# Substitutions in a minibinder against a DUF3630 protein

A phenylalanine on a loop is the landmark of this binding site. It belongs to a DUF3630 domain-containing protein from Bacteroidota, the target of an 87-residue minibinder.

Target sequence: MCYELKTQYGGTEAVIDDNCGVNKFYAIAKTLADDLQVTFLNQVDESQDLDWDFMYKQQFLTLHFNTFNGVSIVPRPLKKKNKEIAVVRELAHFLEKRIY

Starting binder: GVVVRVSESEGKELLRAARRRLHVAQKKVENGEKPPPPRLKLTITVEDGKIYAEIRPLTPAELAKGKFYYDRPRDGDKRTYTVVFPQ

In silico complex, binder last:
Amino acid sequence: MCYELKTQYGGTEAVIDDNCGVNKFYAIAKTLADDLQVTFLNQVDESQDLDWDFMYKQQFLTLHFNTFNGVSIVPRPLKKKNKEIAVVRELAHFLEKRIY
Amino acid sequence: GVVVRVSESEGKELLRAARRRLHVAQKKVENGEKPPPPRLKLTITVEDGKIYAEIRPLTPAELAKGKFYYDRPRDGDKRTYTVVFPQ
Repeated sequence: MCYELKTQYGGTEAVIDDNCGVNKFYAIAKTLADDLQVTFLNQVDESQDLDWDFMYKQQFLTLHFNTFNGVSIVPRPLKKKNKEIAVVRELAHFLEKRIY
Repeated sequence: GVVVRVSESEGKELLRAARRRLHVAQKKVENGEKPPPPRLKLTITVEDGKIYAEIRPLTPAELAKGKFYYDRPRDGDKRTYTVVFPQ
């Protein structure tokens, strides 16, 4: 189940699943790569935190996993950009419709 | 508020419940509705494999700001998760 949260600094994080294991992260990553042609740039794997960066529709985003957050899509903070929220919502909607 | 050590499953459940309440409130604001005001702050701290939870009322300064938000750990910080949400 997907929902959005605003951070203290006004950014929007899309929570794709807040109660899942790492296998769902990998499934979502594969869906983004296969269906939306996403290429993951900086793949940071630290213990039980995964942060895989990607570009989609000119927005720099991170696919994030850890045991407390589940899987989410987070805009990379260069500056708050209004266009990023529309792209994040599009990705959340796309991922929500799919079975993993 | 009192800081209590919790299990991993308890900490995740507390965080999930608070984040869900936050989302509902933020959605009401987005839709032009009046949400209940922010009243509580949940803090989950993960340190050396141990999980600590605190739920407390907002301070007067925090109430005056009237903000709903979620923050997760940042670089160089403790592994701290914060949710400011309605009762």

All structures and binding effects here were predicted by computation, and none was measured in an experiment.

At the start, the binder's helix and strands surrounded that phenylalanine, target F68, while its third strand paired with the target backbone at K6. Each mutant was built from, and compared with, the best design so far, called the working design. Residues belong to the binder unless labelled as the target's.

## R19L and R79K

On the helix, R19 lay against target L5 and hydrogen-bonded to target N69. Loop residue R79 formed a salt bridge with target D49. The mutant was predicted to bind worse and was dropped. K79 kept the bridge, while L19 touched target Y3 and L5. Leucine's side chain cannot hydrogen-bond, a plausible cost, though the substitutions were not tested separately.

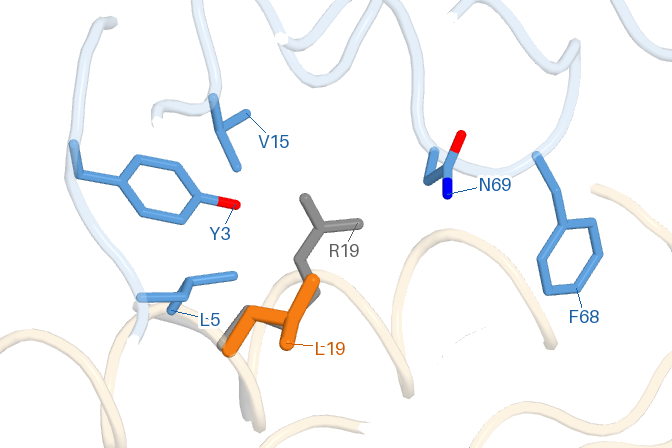
R19L near target Y3, L5 and N69, with the old side chain gray, the new one orange and target residues blue. Here and below, any dashes link polar atoms that lie close in one sampled model; the description keeps to bonds found in a majority of the models.

## E8Q and Y69F

Helix residue E8 grazed target T67 and F68, and Y69, on the third strand, rested on target Q8. Predicted binding was about the same, so neither substitution stayed. The new glutamine hydrogen-bonded to target T67 and met target F68, while F69 kept the tyrosine's contact. The added contacts brought no evident benefit.

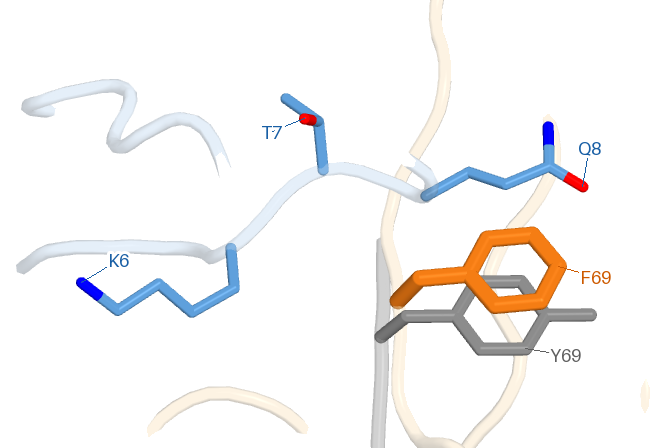
Y69F beside target K6, T7 and Q8.

## L40E, D71H and F85S

Of these strand residues, L40 and F85 had no lasting target contact, and D71 only brushed target Q8. The complex's predicted stability hardly changed, and the starting design remained. H71 hydrogen-bonded to target Q8, but Y70 lost its backbone bond to target K6, so gain and loss may have cancelled.

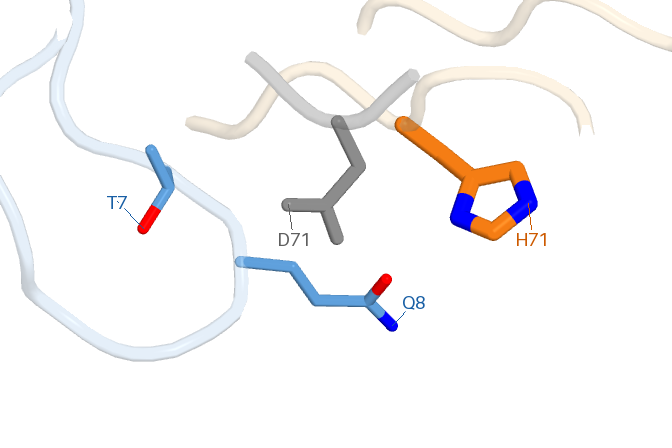
D71H beside target T7 and Q8.

## R19E, Q26L and R74W

R19 contacted target L5 and N69. Further along the helix, Q26 touched target L5 and K6, hydrogen-bonding to the latter's backbone, while loop residue R74 had no regular partner. The trio was predicted to destabilize the complex severely and was discarded. No reliable binding arrangement emerged, so new contacts could not be assigned. Reversing a charge while disturbing the helix's hydrogen bonds may have been too much.

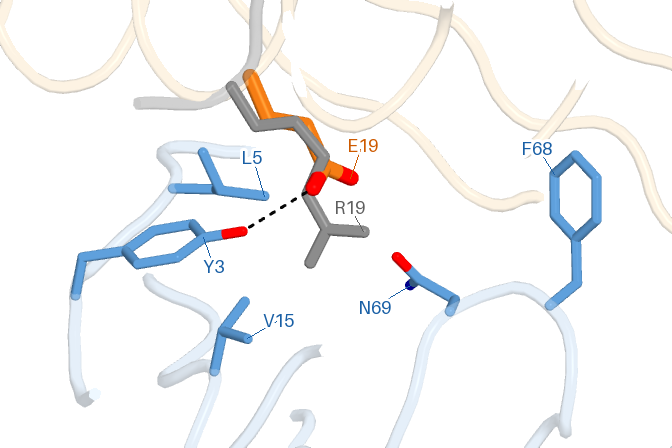
R19E with target Y3, L5 and N69.

## K12W and D71Y

K12, on the helix, lay across target T67 and F68, and D71 skimmed target Q8. This mutant was predicted to bind about equally well and was not adopted. W12 touched only target F68, and Y71 reached target Q8 and Y9. R19 gained a salt bridge to target E13, but Y70 lost its hydrogen bond to target N69, suggesting an even trade.

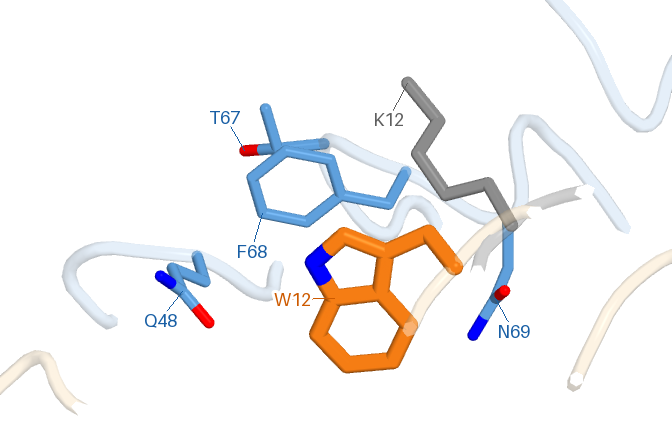
K12W near target T67, F68 and N69.

## S9D, K34P and Y81F

Neither helix residue S9 nor loop residue K34 consistently touched the target. Y81, on the fourth strand, hydrogen-bonded to target N66 and leaned on target F68. The mutant was predicted to bind better and became the working design. F81 nestled against target N66, F68 and N69, while E8 settled onto target F68 and D71 hydrogen-bonded to target Q8. The tyrosine hydroxyl seemed dispensable, although the other substitutions could have contributed, for example by stiffening the loop with proline.

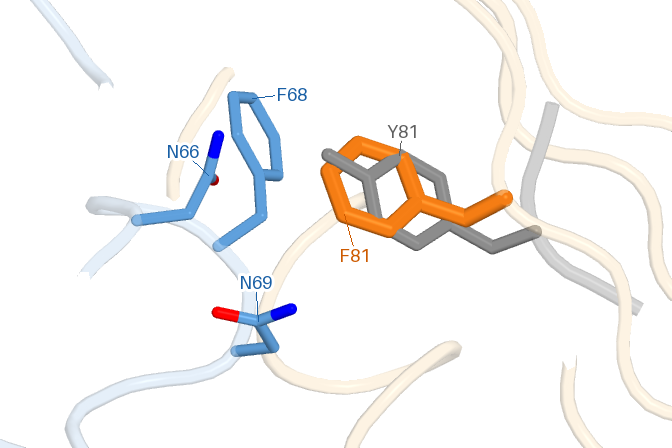
Y81F beside target N66, F68 and N69.

## I51V

I51, on the second strand, pressed against target F68. Shortening it by one carbon was predicted to stabilize the complex, and the substitution was carried forward. V51 still touched the ring, and I44 now joined it. The smaller side chain probably let the phenylalanine sit more snugly in its hydrophobic pocket.

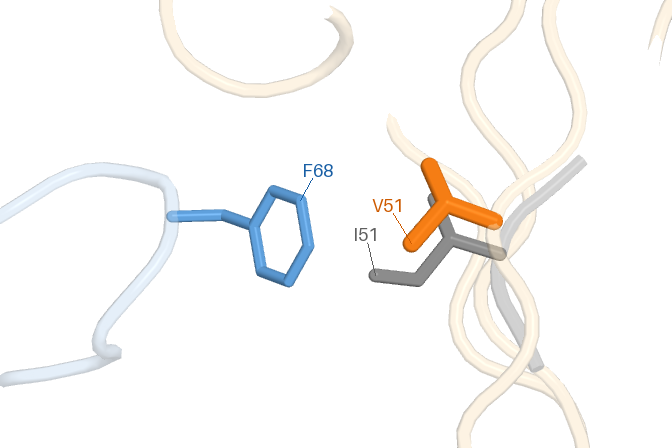
I51V next to target F68.

## R20W and R79H

Helix residue R20 touched target Y3 and formed a salt bridge with target D18. R79 by now had no persistent contact. Predicted binding changed little, so the working design stood. W20 covered target M1 and Y3, and H79 grazed target D49 and N66. New salt bridges, from R72 to target E13 and from R74 to target E46 and D49, may have offset the one lost.

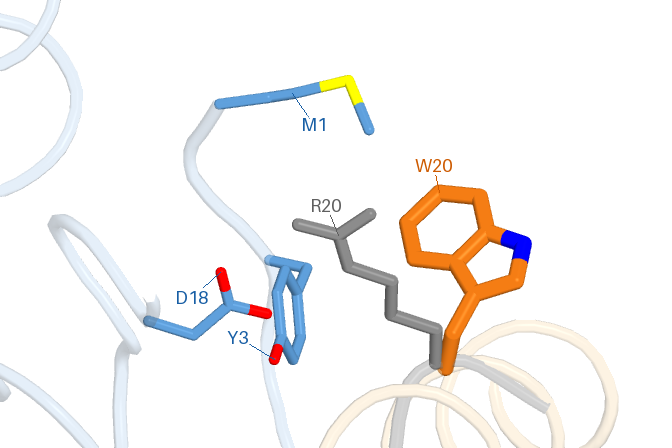
R20W near target M1, Y3 and D18.

## K27R and P35V

K27 on the helix and P35 in a loop both lacked stable target contacts. The pair of substitutions was predicted to stabilize the complex and entered the working design. Neither new residue engaged the target, although R16 gained a hydrogen bond to the backbone of target D18. The contacts offered no direct explanation.

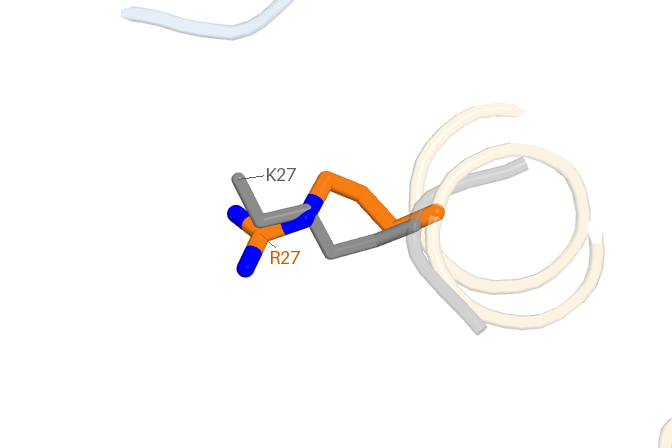
K27R, with no target residue near enough to draw.

## R16M and R20A

From the helix, R16 held target D18 and N19 through packing and hydrogen bonds. Both arginines formed salt bridges with target D18, and R20 also touched target Y3. Predicted to bind worse, the mutant was set aside. M16 merely rested on target D18, and A20 lost contact. Removing the positive charges around that aspartate was the likely cost.

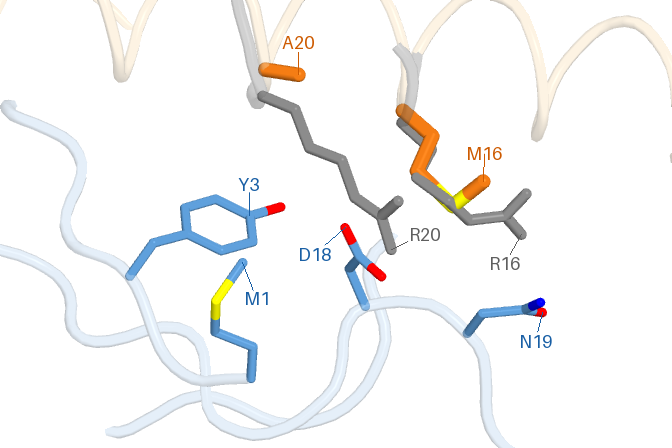
R16M and R20A near target Y3, D18 and N19.

## L22A and K50R

L22, on the helix, lay against target L5, while K50, on the second strand, had no regular target partner. This mutant was predicted to bind better, and both substitutions were kept. A22 scarcely reached target L5, and R50 stayed unengaged. Q26 lost its contact with target L5 and its bond to the backbone of target K6, and F81 left target N69. These losses did not explain the improvement.

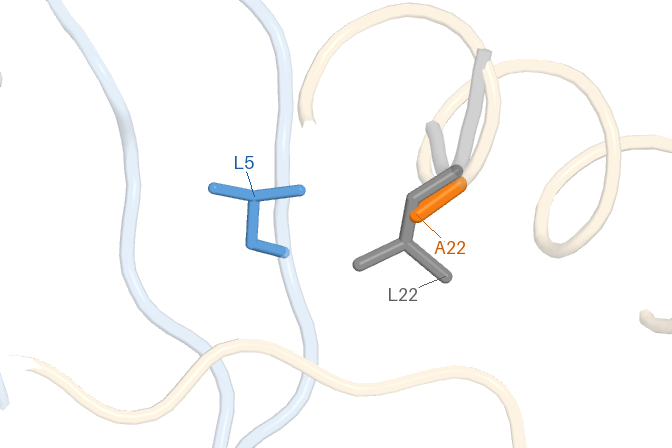
L22A beside target L5.

## R16H and R72A

R16 gripped target D18 and N19. Loop residue R72 formed a salt bridge with target D51 and both touched and hydrogen-bonded to target H64. Replacing them was predicted to destabilize the complex greatly, so the arginines stayed. H16 hydrogen-bonded to the backbone of target D18 and F68 but made no salt bridge, and A72 had no lasting contact. Losing charge pairs at separate parts of the site probably outweighed the new bonds.

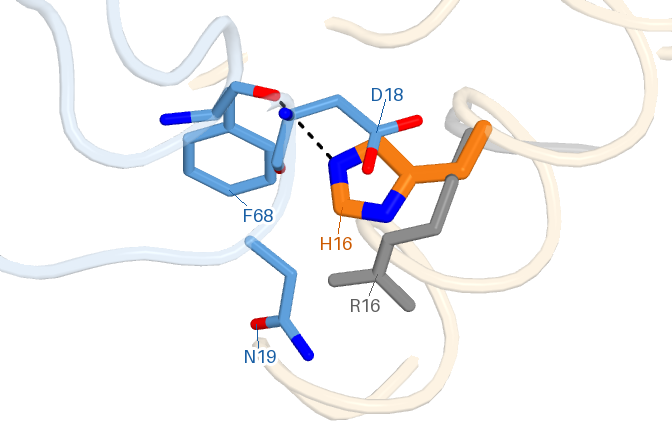
R16H near target D18, N19 and F68.

## G11M and I44W

G11, on the helix, only just reached target F68, which I44 contacted from the first strand. The mutant was predicted to bind worse and went no further. Both larger side chains met that ring, but F81 lost its hold on target N66 and F68, suggesting an overfilled pocket.

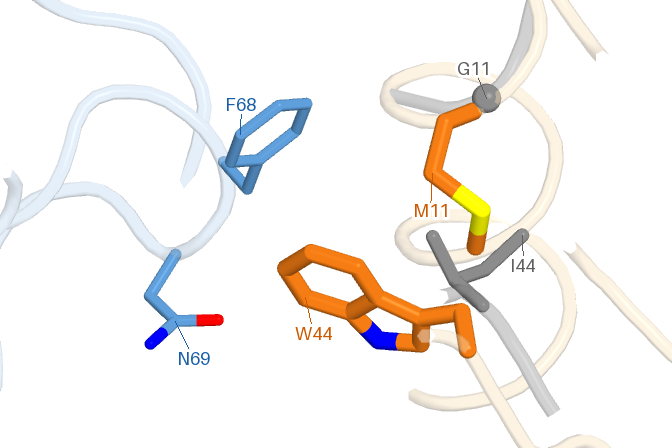
I44W and G11M beside target F68 and N69.

## Y69F and R79N

Y69 rested on target Q8, and R79 now brushed target Q48. This combination was predicted to bind far worse and was rejected. F69 touched target T7 and Q8, and N79 had no steady partner. Elsewhere, R16 lost its salt bridge to target D18, and I44 left target F68. Earlier mutants had tolerated Y69F and a histidine at 79, so these indirect losses may have mattered, but their cause was unclear.

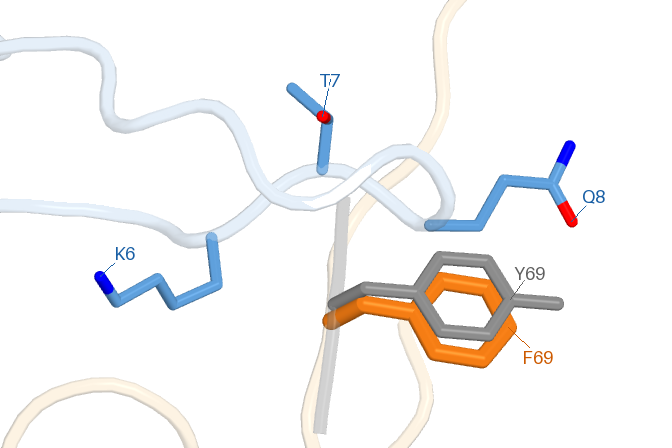
Y69F with target K6, T7 and Q8.

## E30I, Y69W and D71L

Helix residue E30 formed a salt bridge with target K6. Y69 leaned on target Q8, to which D71 hydrogen-bonded. Together the substitutions were predicted to destabilize the complex sharply, and none was retained. I30 only grazed target R89, while W69 and L71 lay against target Q8. Packing was apparently a poor replacement for the polar links, though no single substitution could be blamed.

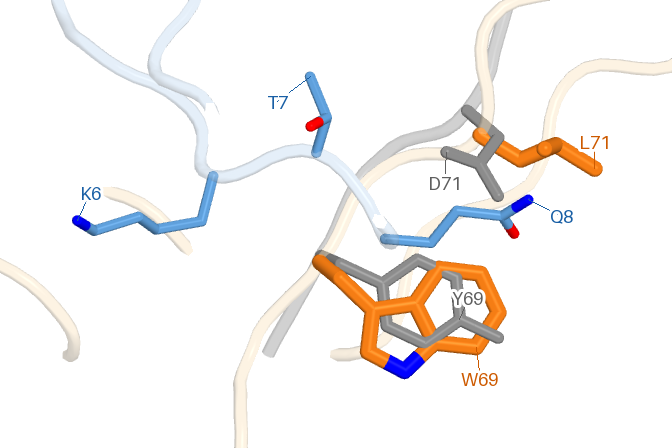
Y69W and D71L beside target K6, T7 and Q8.

## R16E and H23S

R16 engaged target D18 and N19, while H23, also on the helix, touched target Y3 and hydrogen-bonded to the backbone of target E4. The mutant was predicted to bind much worse, leaving the working design in place. S23 preserved the histidine's contacts, whereas E16 put a negative charge beside target D18. Repulsion in place of a salt bridge was the likeliest explanation.

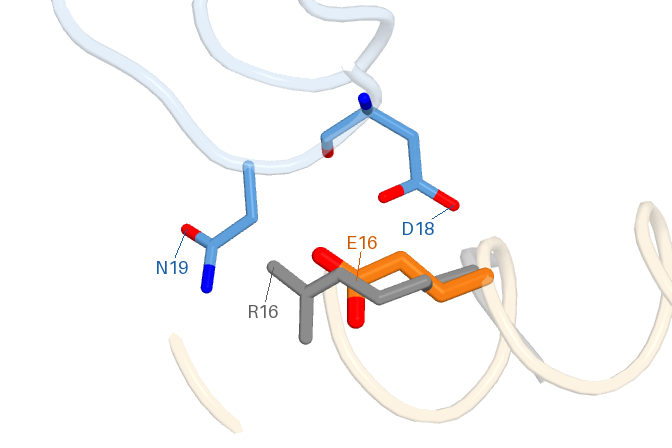
R16E beside target D18 and N19.

## The final design

The best design carried S9D, L22A, K27R, K34P, P35V, K50R, I51V and Y81F. It was predicted to bind far better than the start, with a confidently modelled interface.

Final binder: GVVVRVSEDEGKELLRAARRRAHVAQRKVENGEPVPPPRLKLTITVEDGRVYAEIRPLTPAELAKGKFYYDRPRDGDKRTFTVVFPQ

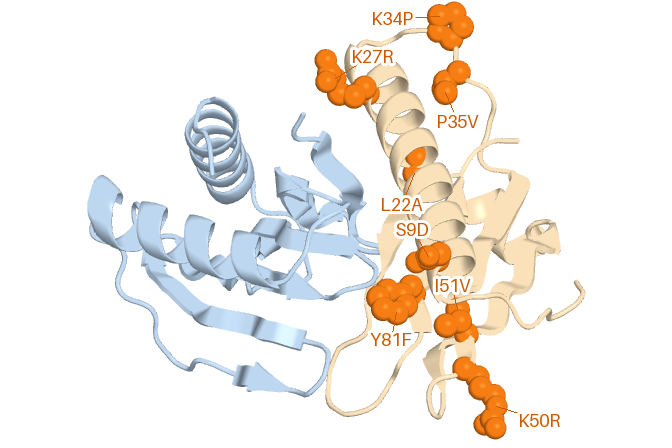
The final complex, with the target pale blue, the binder pale orange and side chains that differ from the start as orange spheres.

## What this target wants

The predictions favored a close-fitting, largely hydrophobic pocket for target F68, formed by L15, I44, V46, V51 and F81, with E8 and K12 alongside. Valine at 51 was the only gain traced to a single substitution, while added bulk at 11 and 44 together was disfavored.

They also favored positive charge facing target D18, especially arginine at 16, supported by R20. Every mutant that replaced R16 fared worse, as did those replacing R19 (facing target L5 and N69), R72 (facing target D51 and H64) or E30 (facing target K6), though always alongside other substitutions. Along the target's strand, the preferred design kept H23 on target Y3, Y70 paired with the backbone of target K6, and an aromatic residue at 69 and a hydrogen-bonding one at 71 beside target Q8.

On these predictions, a binder should avoid crowding the phenylalanine, placing an acid beside target D18, or trading the surrounding polar links wholesale for hydrophobic contacts.